Student: The target is a carboxymuconolactone decarboxylase-like domain-containing protein from Bacillaceae. Its site is mostly helical, with a cluster of basic side chains, a nonpolar patch and an adjoining loop.

The target sequence is: MYDERTQKTLDRIKEYYGGVPDTYIAMADAGVVSRVWSLSAPTFFTNAATDEDKRICAAVVGKAVGSERLIEAHYMILKRMGWSREELEGLVNENYPERMNEKQILYAKLAKSLATNPMQVDREIVKEVKNAASKNEVAEIVSLIAFVRYTSTFIGFYGQTENEEWIKHLQEQK

The starting minibinder, 69 residues long, is: MDFDKMTREEQIAYLNAKMIPKDDKMQDTAYLMWKSKKKQGIADPAFVARYHKLLRQYLPYHMAFMALQ

Folding the sequences together gives this model.
């Protein structure tokens, strides 16, 4: 069905998530998954921004776009970092839990602003973020916010499906 | 052969021939970044640097390819 490059990409996505999210199947059917994955996957793997800060941003993007499954997926990762359900609820409802430092609060605000309307991003938040973090860290955070919003478009169009093996995989991890 | 003297079809084929191997290496490098991060908590800086070098080499071909579309 798929060419060799596409199948290789899907196999790697499956290894990463424990299954292939439907959004990536849609990208494979459109012939773009290899290029999308090669450009987007490093947003989660690079070191200038912490994994916790990236997942904070991702969960907030999920809330801003109205995707409960996106929120839940990133909560499962945050849970492994010690986050409680109450802390997640606080985060995505702008009642920031005590565990968050000032920079993480700025990142949550940035994620909400960019996900809502990137052309109307709160310029004071942008200024504060640039003052609090290096160019490389900011670039990683902005790239991650953009990628999560990108995938939310596929989720919105195709809907959330019943056959999402990767959700089961995340739920089974300790 | 000079790129400017190629037909449009030849230019597209040339750019794909340059892009596909770099895209494959970028994916391989991203995979190594993930595996190292999973094992040791941080992606190996050598793999991160390799990924960024590949990306810098890839982007001009990609932009030229998009300009032909």
């Amino acid at each position: 069905m798929y060419d060799e490059r596409t199948q290789k990409t899907l196999d790697r996505i499956k290894e990463y998530y424990g299954g292939v999210p439907d959004t990536y199947i849609a990208m494979a059917d459109a012939g773009v998954v290899s290029r999308v994955w090669s450009l987007s996957a490093p947003t989660f793997f690079t070191n200038a921004a912490t994994d916790e800060d990236k997942r904070i941003c991702a969960a907030v993007v999920g809330k801003a776009v109205g995707s409960e499954r996106l929120i839940e997926a990133h909560y499962m990762i945050l849970k492994r970092m010690g986050w409680s359900r109450e802390e997640l609820e606080g985060l995505v409802n702008e009642n920031y839990p005590e565990r968050m430092n000032e920079k993480q609060i700025l990142y949550a605000k940035l994620a909400k602003s960019l996900a809502t309307n990137p052309m109307q991003v709160d310029r004071e938040i942008v200024k504060e973020v640039k003052n609090a973090a290096s160019k490389n860290e900011v670039a990683e955070i902005v790239s991650l916010i953009a990628f999560v919003r990108y995938t939310s478009t596929f989720i919105g169009f195709y809907g959330q499906t019943e056959n999402e093996e990767w959700i089961k995989h995340l739920q089974e991890q300790k | 052969m000079d790129f400017d003297k190629m037909t449009r079809e030849e230019q597209i084929a040339y750019l794909n021939a340059k892009m596909i191997p770099k895209d494959d290496k970028m994916q391989d490098t991203a995979y190594l970044m993930w595996k190292s991060k999973k094992k040791q908590g941080i992606a190996d800086p050598a793999f991160v640097a390799r990924y960024h070098k590949l990306l810098r080499q890839y982007l001009p071909y990609h932009m030229a390819f998009m300009a032909l579309q």

How do they meet?

Tutor: Every structure and outcome here is computed rather than measured. The binder's first helix sets Asp23, Asp24 and Asp28 against the target's Arg5, Lys8 and Arg12, and Ala30, Met33 and Trp34 around its Phe45. The binder's loop reaches target Asn47, and its second helix lays Tyr51 against target Pro42.

Student: In the first trial, do aspartate 23 to glutamate, alanine 43 to serine and histidine 62 to phenylalanine weaken the binder?

Tutor: No, it is predicted to be far stronger, in fact. The binder's longer Glu23 keeps the salt bridge to target Arg5 and adds one to Arg35. In the second helix, Phe62 meets target Leu39, Ala146 and Tyr150, where histidine has no lasting contact. In the loop, Ser43 loses a backbone hydrogen bond to target Asn47. No substitution is isolated, and all three enter the parent sequence, the best design so far, on which later trials build.

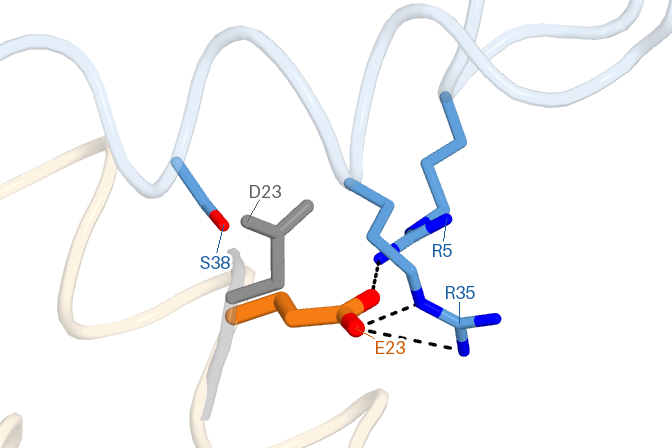
Aspartate 23 to glutamate, with the old side chain in gray overlaid on the new pose, the new one in orange, and target Arg5, Arg35 and Ser38 in blue. Throughout, dashed lines are the polar contacts of just the one model drawn; only those that persist from model to model count as bonds in the text.

Student: With glutamine 27 to leucine, lysine 37 to serine and tyrosine 58 to phenylalanine, would the binder hold on more firmly?

Tutor: No, far less firmly, the predictions say. In the first helix, Leu27 still rests on target Trp37 and Ser38, but its side chain cannot make glutamine's hydrogen bonds to target Thr9 and Arg12, a plausible cost. Binder position 37 only grazes the target either way, and position 58 stays against target Leu39.

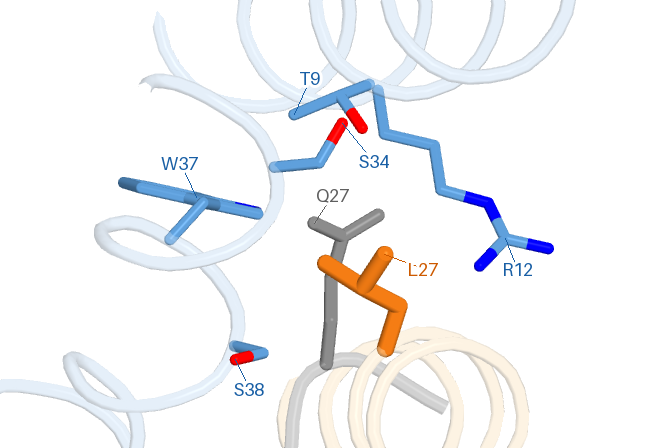
Glutamine 27 to leucine, with target Thr9, Arg12, Trp37 and Ser38.

Student: Does binding get worse or better with isoleucine 20 to asparagine, tryptophan 34 to glutamate and histidine 52 to lysine?

Tutor: Worse, by prediction. Binder Glu34 keeps target Tyr16 and Phe45 but loses Glu15, which may repel it. In the second helix, Lys52 gives up histidine's contacts with target Asn136 and Glu140. Binder Asn20 gains a hydrogen bond to target Arg35, evidently too little to compensate.

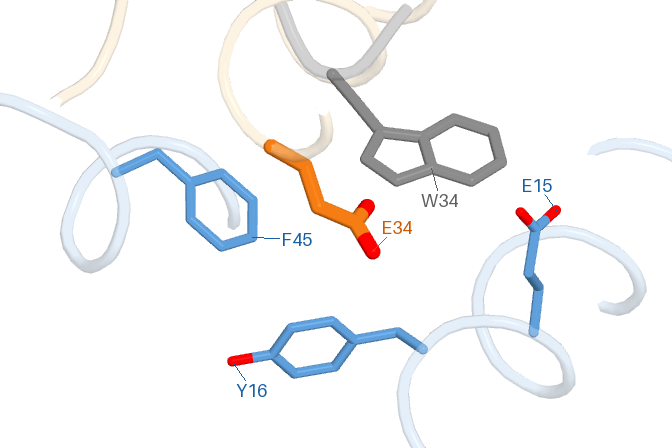
Tryptophan 34 to glutamate, with target Glu15, Tyr16 and Phe45.

Student: Do glutamine 27 to methionine, tyrosine 31 to phenylalanine and alanine 67 to valine improve recognition of the target?

Tutor: No, predicted recognition worsens. Binder Met27 and Phe31 still fit against the target but lose hydrogen bonds to its Thr9 and Glu15, respectively, suggesting that the polar tips matter. Near the binder's end, Val67 also loses contact with target Met119.

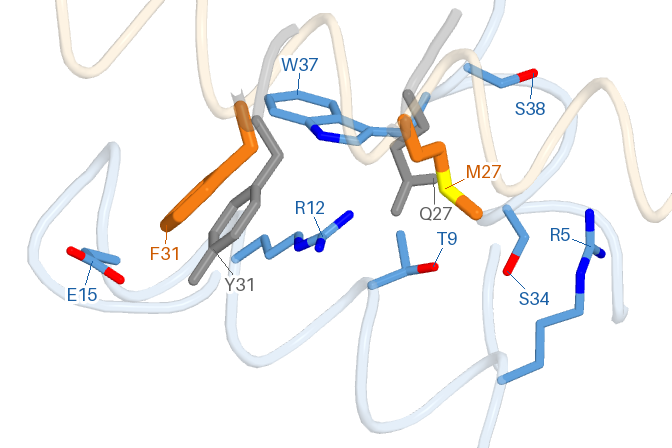
Glutamine 27 to methionine and tyrosine 31 to phenylalanine, with target Thr9, Arg12 and Glu15.

Student: Do methionine 26 to leucine, glutamine 27 to tyrosine and tyrosine 51 to threonine make a weaker binder?

Tutor: Yes, far weaker as modelled, and the pose shifts. Binder Leu26 moves from target Ser38 and Leu39 to Pro42. Bulky Tyr27 leans on target Arg12 without glutamine's hydrogen bonds, while short Thr51 loses the bond to the backbone of target Ser38. Any of these could displace the binder.

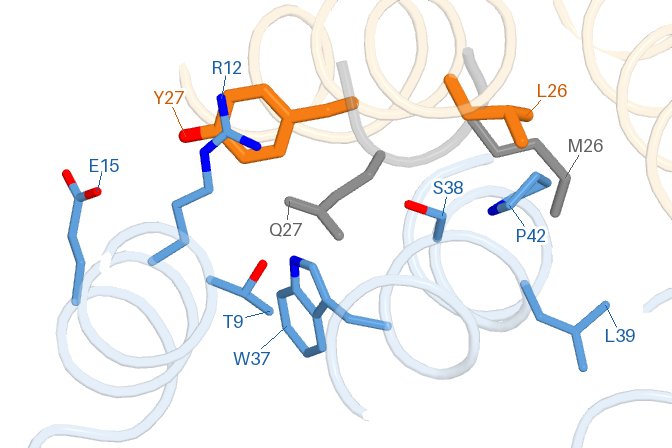
Glutamine 27 to tyrosine and methionine 26 to leucine, with target Arg12, Ser38, Leu39 and Pro42.

Student: Would histidine 52 to glutamine give a firmer hold?

Tutor: No, the expected hold is about as firm as before, and the parent sequence stays. Histidine touches target Asn136 and hydrogen-bonds to Glu140, whereas glutamine merely brushes Glu140, so those contacts seem to contribute little.

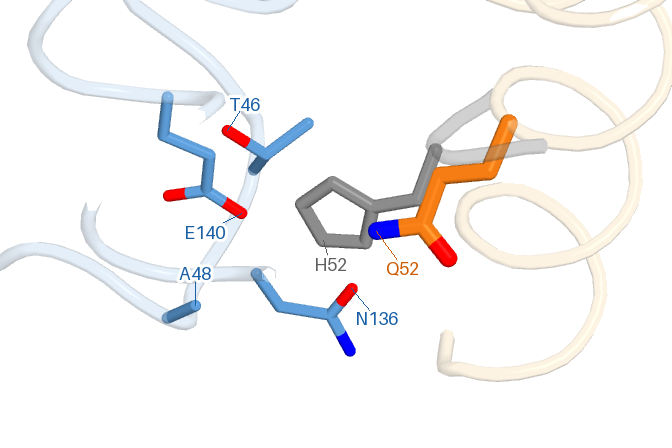
Histidine 52 to glutamine, with target Asn136 and Glu140.

Student: Is binding worse or better with aspartate 28 to phenylalanine?

Tutor: Far worse, by prediction. Binder Asp28 forms salt bridges with target Lys8 and Arg12, which an uncharged ring cannot replace. The variant has no reliable placement to inspect, but this lone substitution suggests that a small acid suits the spot.

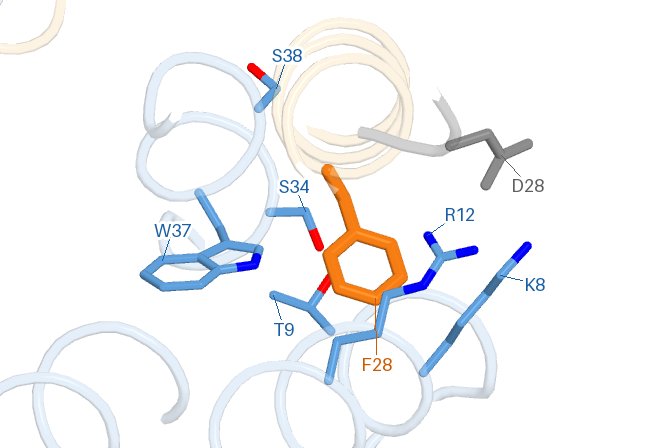
Aspartate 28 to phenylalanine, overlaid on the earlier pose, with target Lys8 and Arg12.

Student: Does serine 43 to lysine improve recognition?

Tutor: No, computed recognition worsens. Serine in the binder's loop only skims target Phe45, while lysine bonds to that residue's backbone and lies against it and Thr46. These added contacts do not explain the decline.

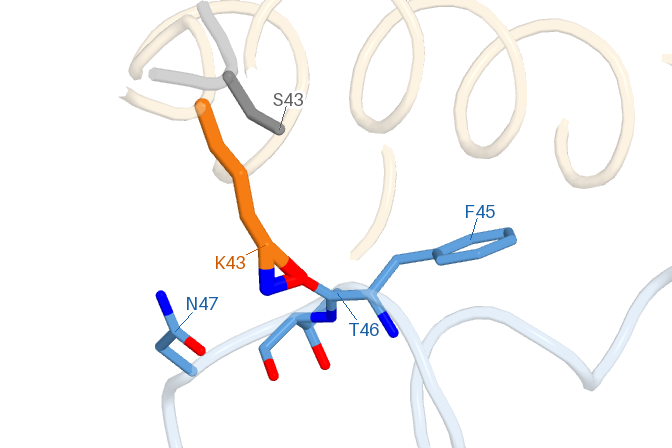
Serine 43 to lysine, with target Phe45, Thr46 and Asn47.

Student: Is the binder weaker with methionine 33 to phenylalanine, phenylalanine 62 to leucine and methionine 63 to leucine?

Tutor: Yes, it is predicted to be weaker. Binder Phe33 loses target Thr46 and hardly reaches Phe45. The smaller Leu62 keeps target Leu39 but loses Ala146 and Tyr150, and binder Leu63 drops a faint contact with target Pro118. Reduced packing may be responsible.

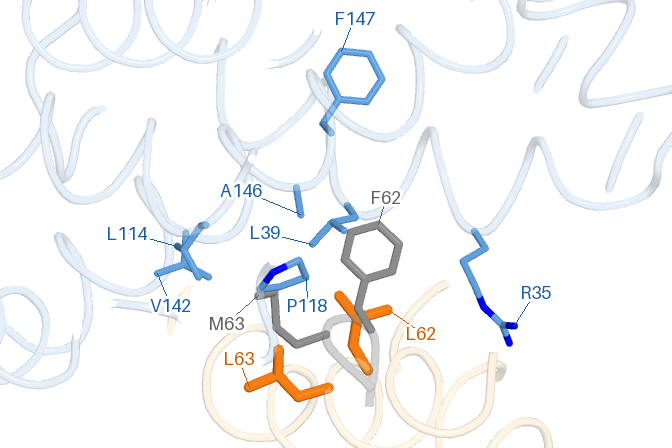
Phenylalanine 62 to leucine and methionine 63 to leucine, with target Leu39, Pro118 and Ala146.

Student: With methionine 63 to aspartate, would the binder hold on more firmly?

Tutor: Yes, more firmly as modelled, so Asp63 joins the parent sequence. This second-helix position goes from grazing target Pro118 to having no stable partner, so its own contacts do not explain the gain. The effect may be indirect, since binder Gln27 and the backbone of Glu23 gain hydrogen bonds to target Ser38.

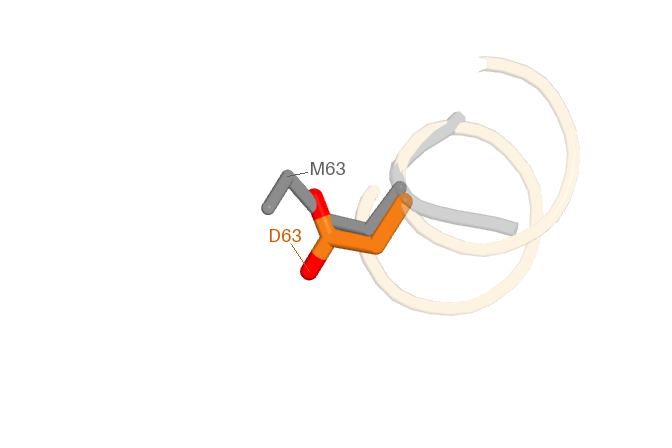
Methionine 63 to aspartate, with the old binder overlaid on the new pose and no target residue near enough to draw.

Student: Does binding get worse or better with glutamate 23 to lysine, aspartate 24 to glutamine and aspartate 28 to glutamine?

Tutor: Far worse in the predictions, with no dependable bound arrangement. These first-helix acids pair with target Arg5, Lys8, Arg12 and Arg35. Neutralizing two and reversing the other probably destroys the charge match.

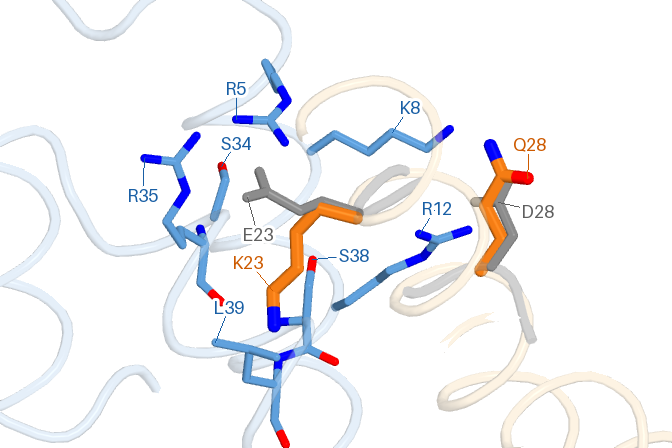
Glutamate 23 to lysine and aspartate 28 to glutamine, overlaid on the earlier pose, with target Arg5, Lys8, Arg12 and Arg35.

Student: Do isoleucine 42 to leucine, valine 48 to glutamate and phenylalanine 65 to methionine confer better recognition?

Tutor: Yes, predicted recognition improves, and all three enter the parent sequence. Binder Ile42 and Val48 scarcely reach target Asn47. Now Leu42, in the loop, rests against it, while Glu48, in the second helix, hydrogen-bonds to it and touches target Thr46. Binder Met65 loses a slight contact with target Arg35. A closer fit to the target's loop may explain the gain, though no substitution is isolated.

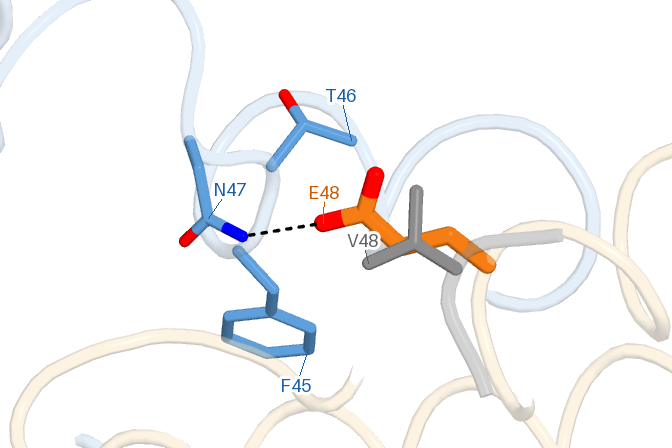
Valine 48 to glutamate, with target Phe45, Thr46 and Asn47.

Student: Does tryptophan 34 to methionine make this a weaker binder?

Tutor: Yes, weaker as computed. Methionine touches the same target residues, Glu15, Tyr16 and Phe45, but binder Ala30 and Met33 lose target Pro42. A broad, rigid ring may seat the first helix better than a flexible chain does.

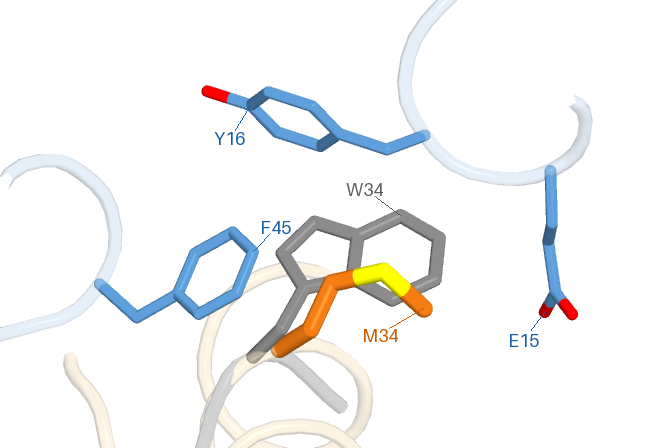
Tryptophan 34 to methionine, with target Glu15, Tyr16 and Phe45.

Student: Would glutamate 23 to lysine alone tighten the hold?

Tutor: No, the predicted hold is far looser, and no trustworthy pose emerges. Glutamate bridges target Arg5 and Arg35, whereas lysine brings a positive charge that those arginines presumably repel.

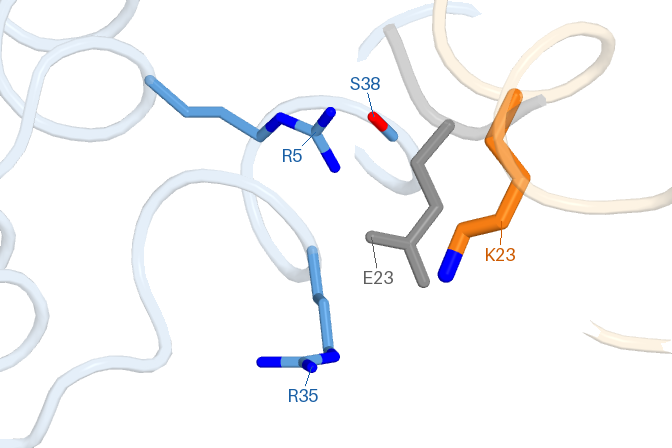
Glutamate 23 to lysine, with target Arg5, Arg35 and Ser38.

Student: Is binding worse or better with glutamate 23 to alanine, leucine 42 to isoleucine and glutamate 48 to methionine?

Tutor: It is expected to be worse. Binder Ala23 keeps its backbone bond to target Ser38 but loses the salt bridges. Binder Ile42 draws back from target Asn47, and Met48 loses the hydrogen bond to it. The decline is milder than with Lys23, which fits a missing charge costing less than a reversed one.

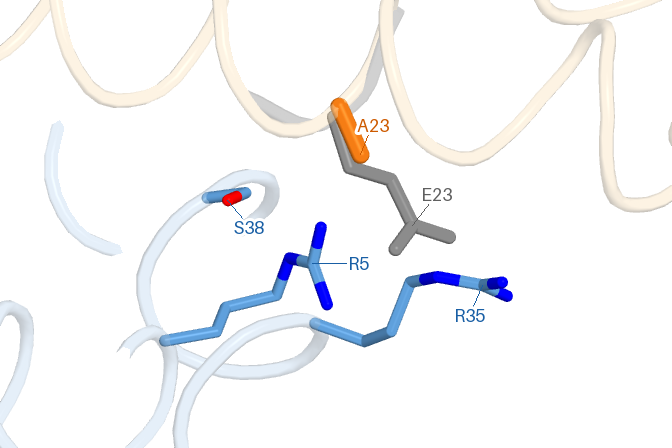
Glutamate 23 to alanine, with target Arg5, Arg35 and Ser38.

Student: Do glutamine 27 to methionine, tyrosine 31 to glutamine and lysine 35 to arginine improve recognition?

Tutor: No, modelled recognition worsens greatly. Binder Met27 loses glutamine's hydrogen bonds. Gln31 still bonds to target Glu15 but lacks the ring that lies across it and Arg12. Binder Arg35 preserves the salt bridge to target Glu15, while binder Asp28 loses target Lys8. Positions 27 and 31 seem the likelier causes.

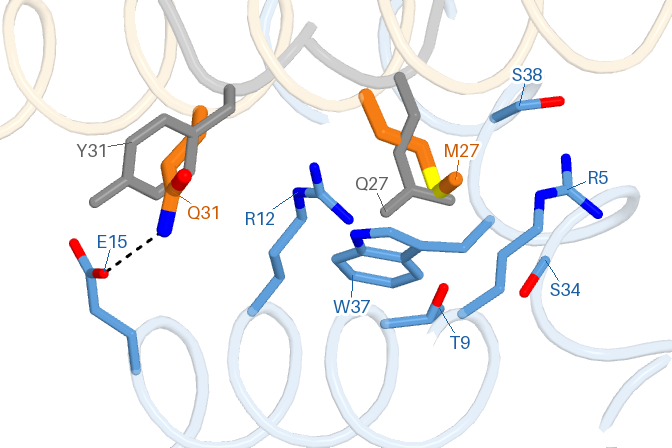
Glutamine 27 to methionine and tyrosine 31 to glutamine, with target Thr9, Arg12, Glu15 and Ser38.

Student: Do alanine 30 to serine, lysine 37 to tyrosine and tyrosine 51 to phenylalanine weaken the binder?

Tutor: Yes, it is predicted to be far weaker, and its placement is uncertain. In the parent sequence, Ala30 nestles against target Pro42 and Phe45, Lys37 pairs with target Asp51, and Tyr51 bonds to the target backbone at Ser38 and Leu39. The substitutions add polarity at a nonpolar spot, remove a charge and delete a hydroxyl, and any of these could matter.

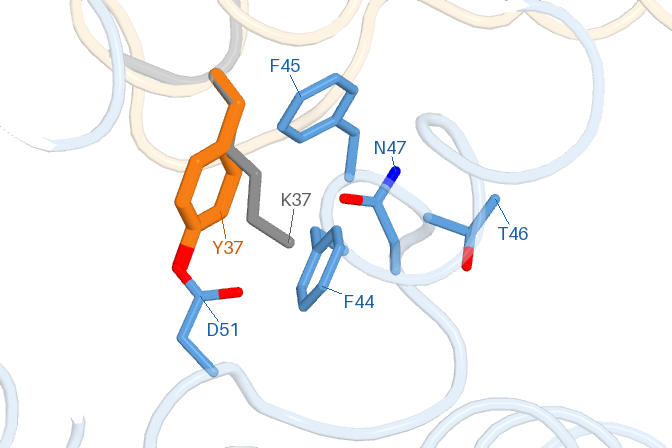
Lysine 37 to tyrosine, overlaid on the earlier pose, with target Phe45, Thr46 and Asp51.

Student: Which design is best overall?

Tutor: The one carrying Glu23, Leu42, Ser43, Glu48, Phe62, Asp63 and Met65. It is predicted to bind far better than the start, with a confidently modelled interface.

Its sequence is: MDFDKMTREEQIAYLNAKMIPKEDKMQDTAYLMWKSKKKQGLSDPAFEARYHKLLRQYLPYFDAMMALQ

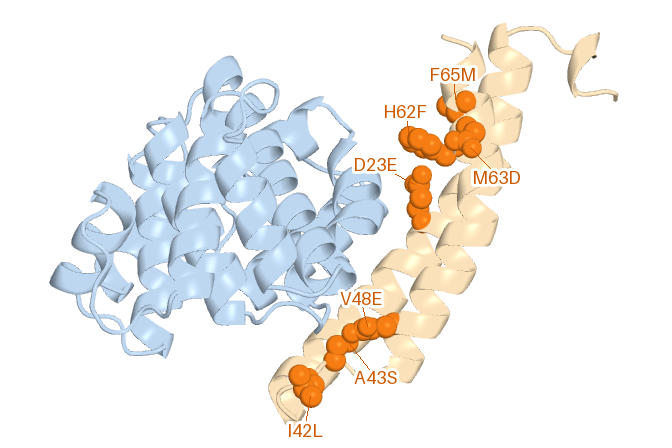
The final complex, with the target in pale blue, the binder in pale orange and side chains that differ from the start as orange spheres.

Student: What does this target want from a binder?

Tutor: The predictions favor acids at binder positions 23 and 28, facing the target's basic cluster, and tryptophan at 34, against target Tyr16 and Phe45. Single substitutions support these, along with aspartate over methionine at 63, which makes no lasting contact.

Less certainly, because the evidence comes from combined substitutions, they favor hydrogen-bonding glutamine at binder position 27, tyrosines at 31 and 51, small Ala30, positive Lys37, and Leu42 and Glu48 beside the target's loop. They argue against lysine at 23 or 43, a bulky nonpolar ring at 28, and trading the hydrogen bonds at the center of the interface for nonpolar packing alone.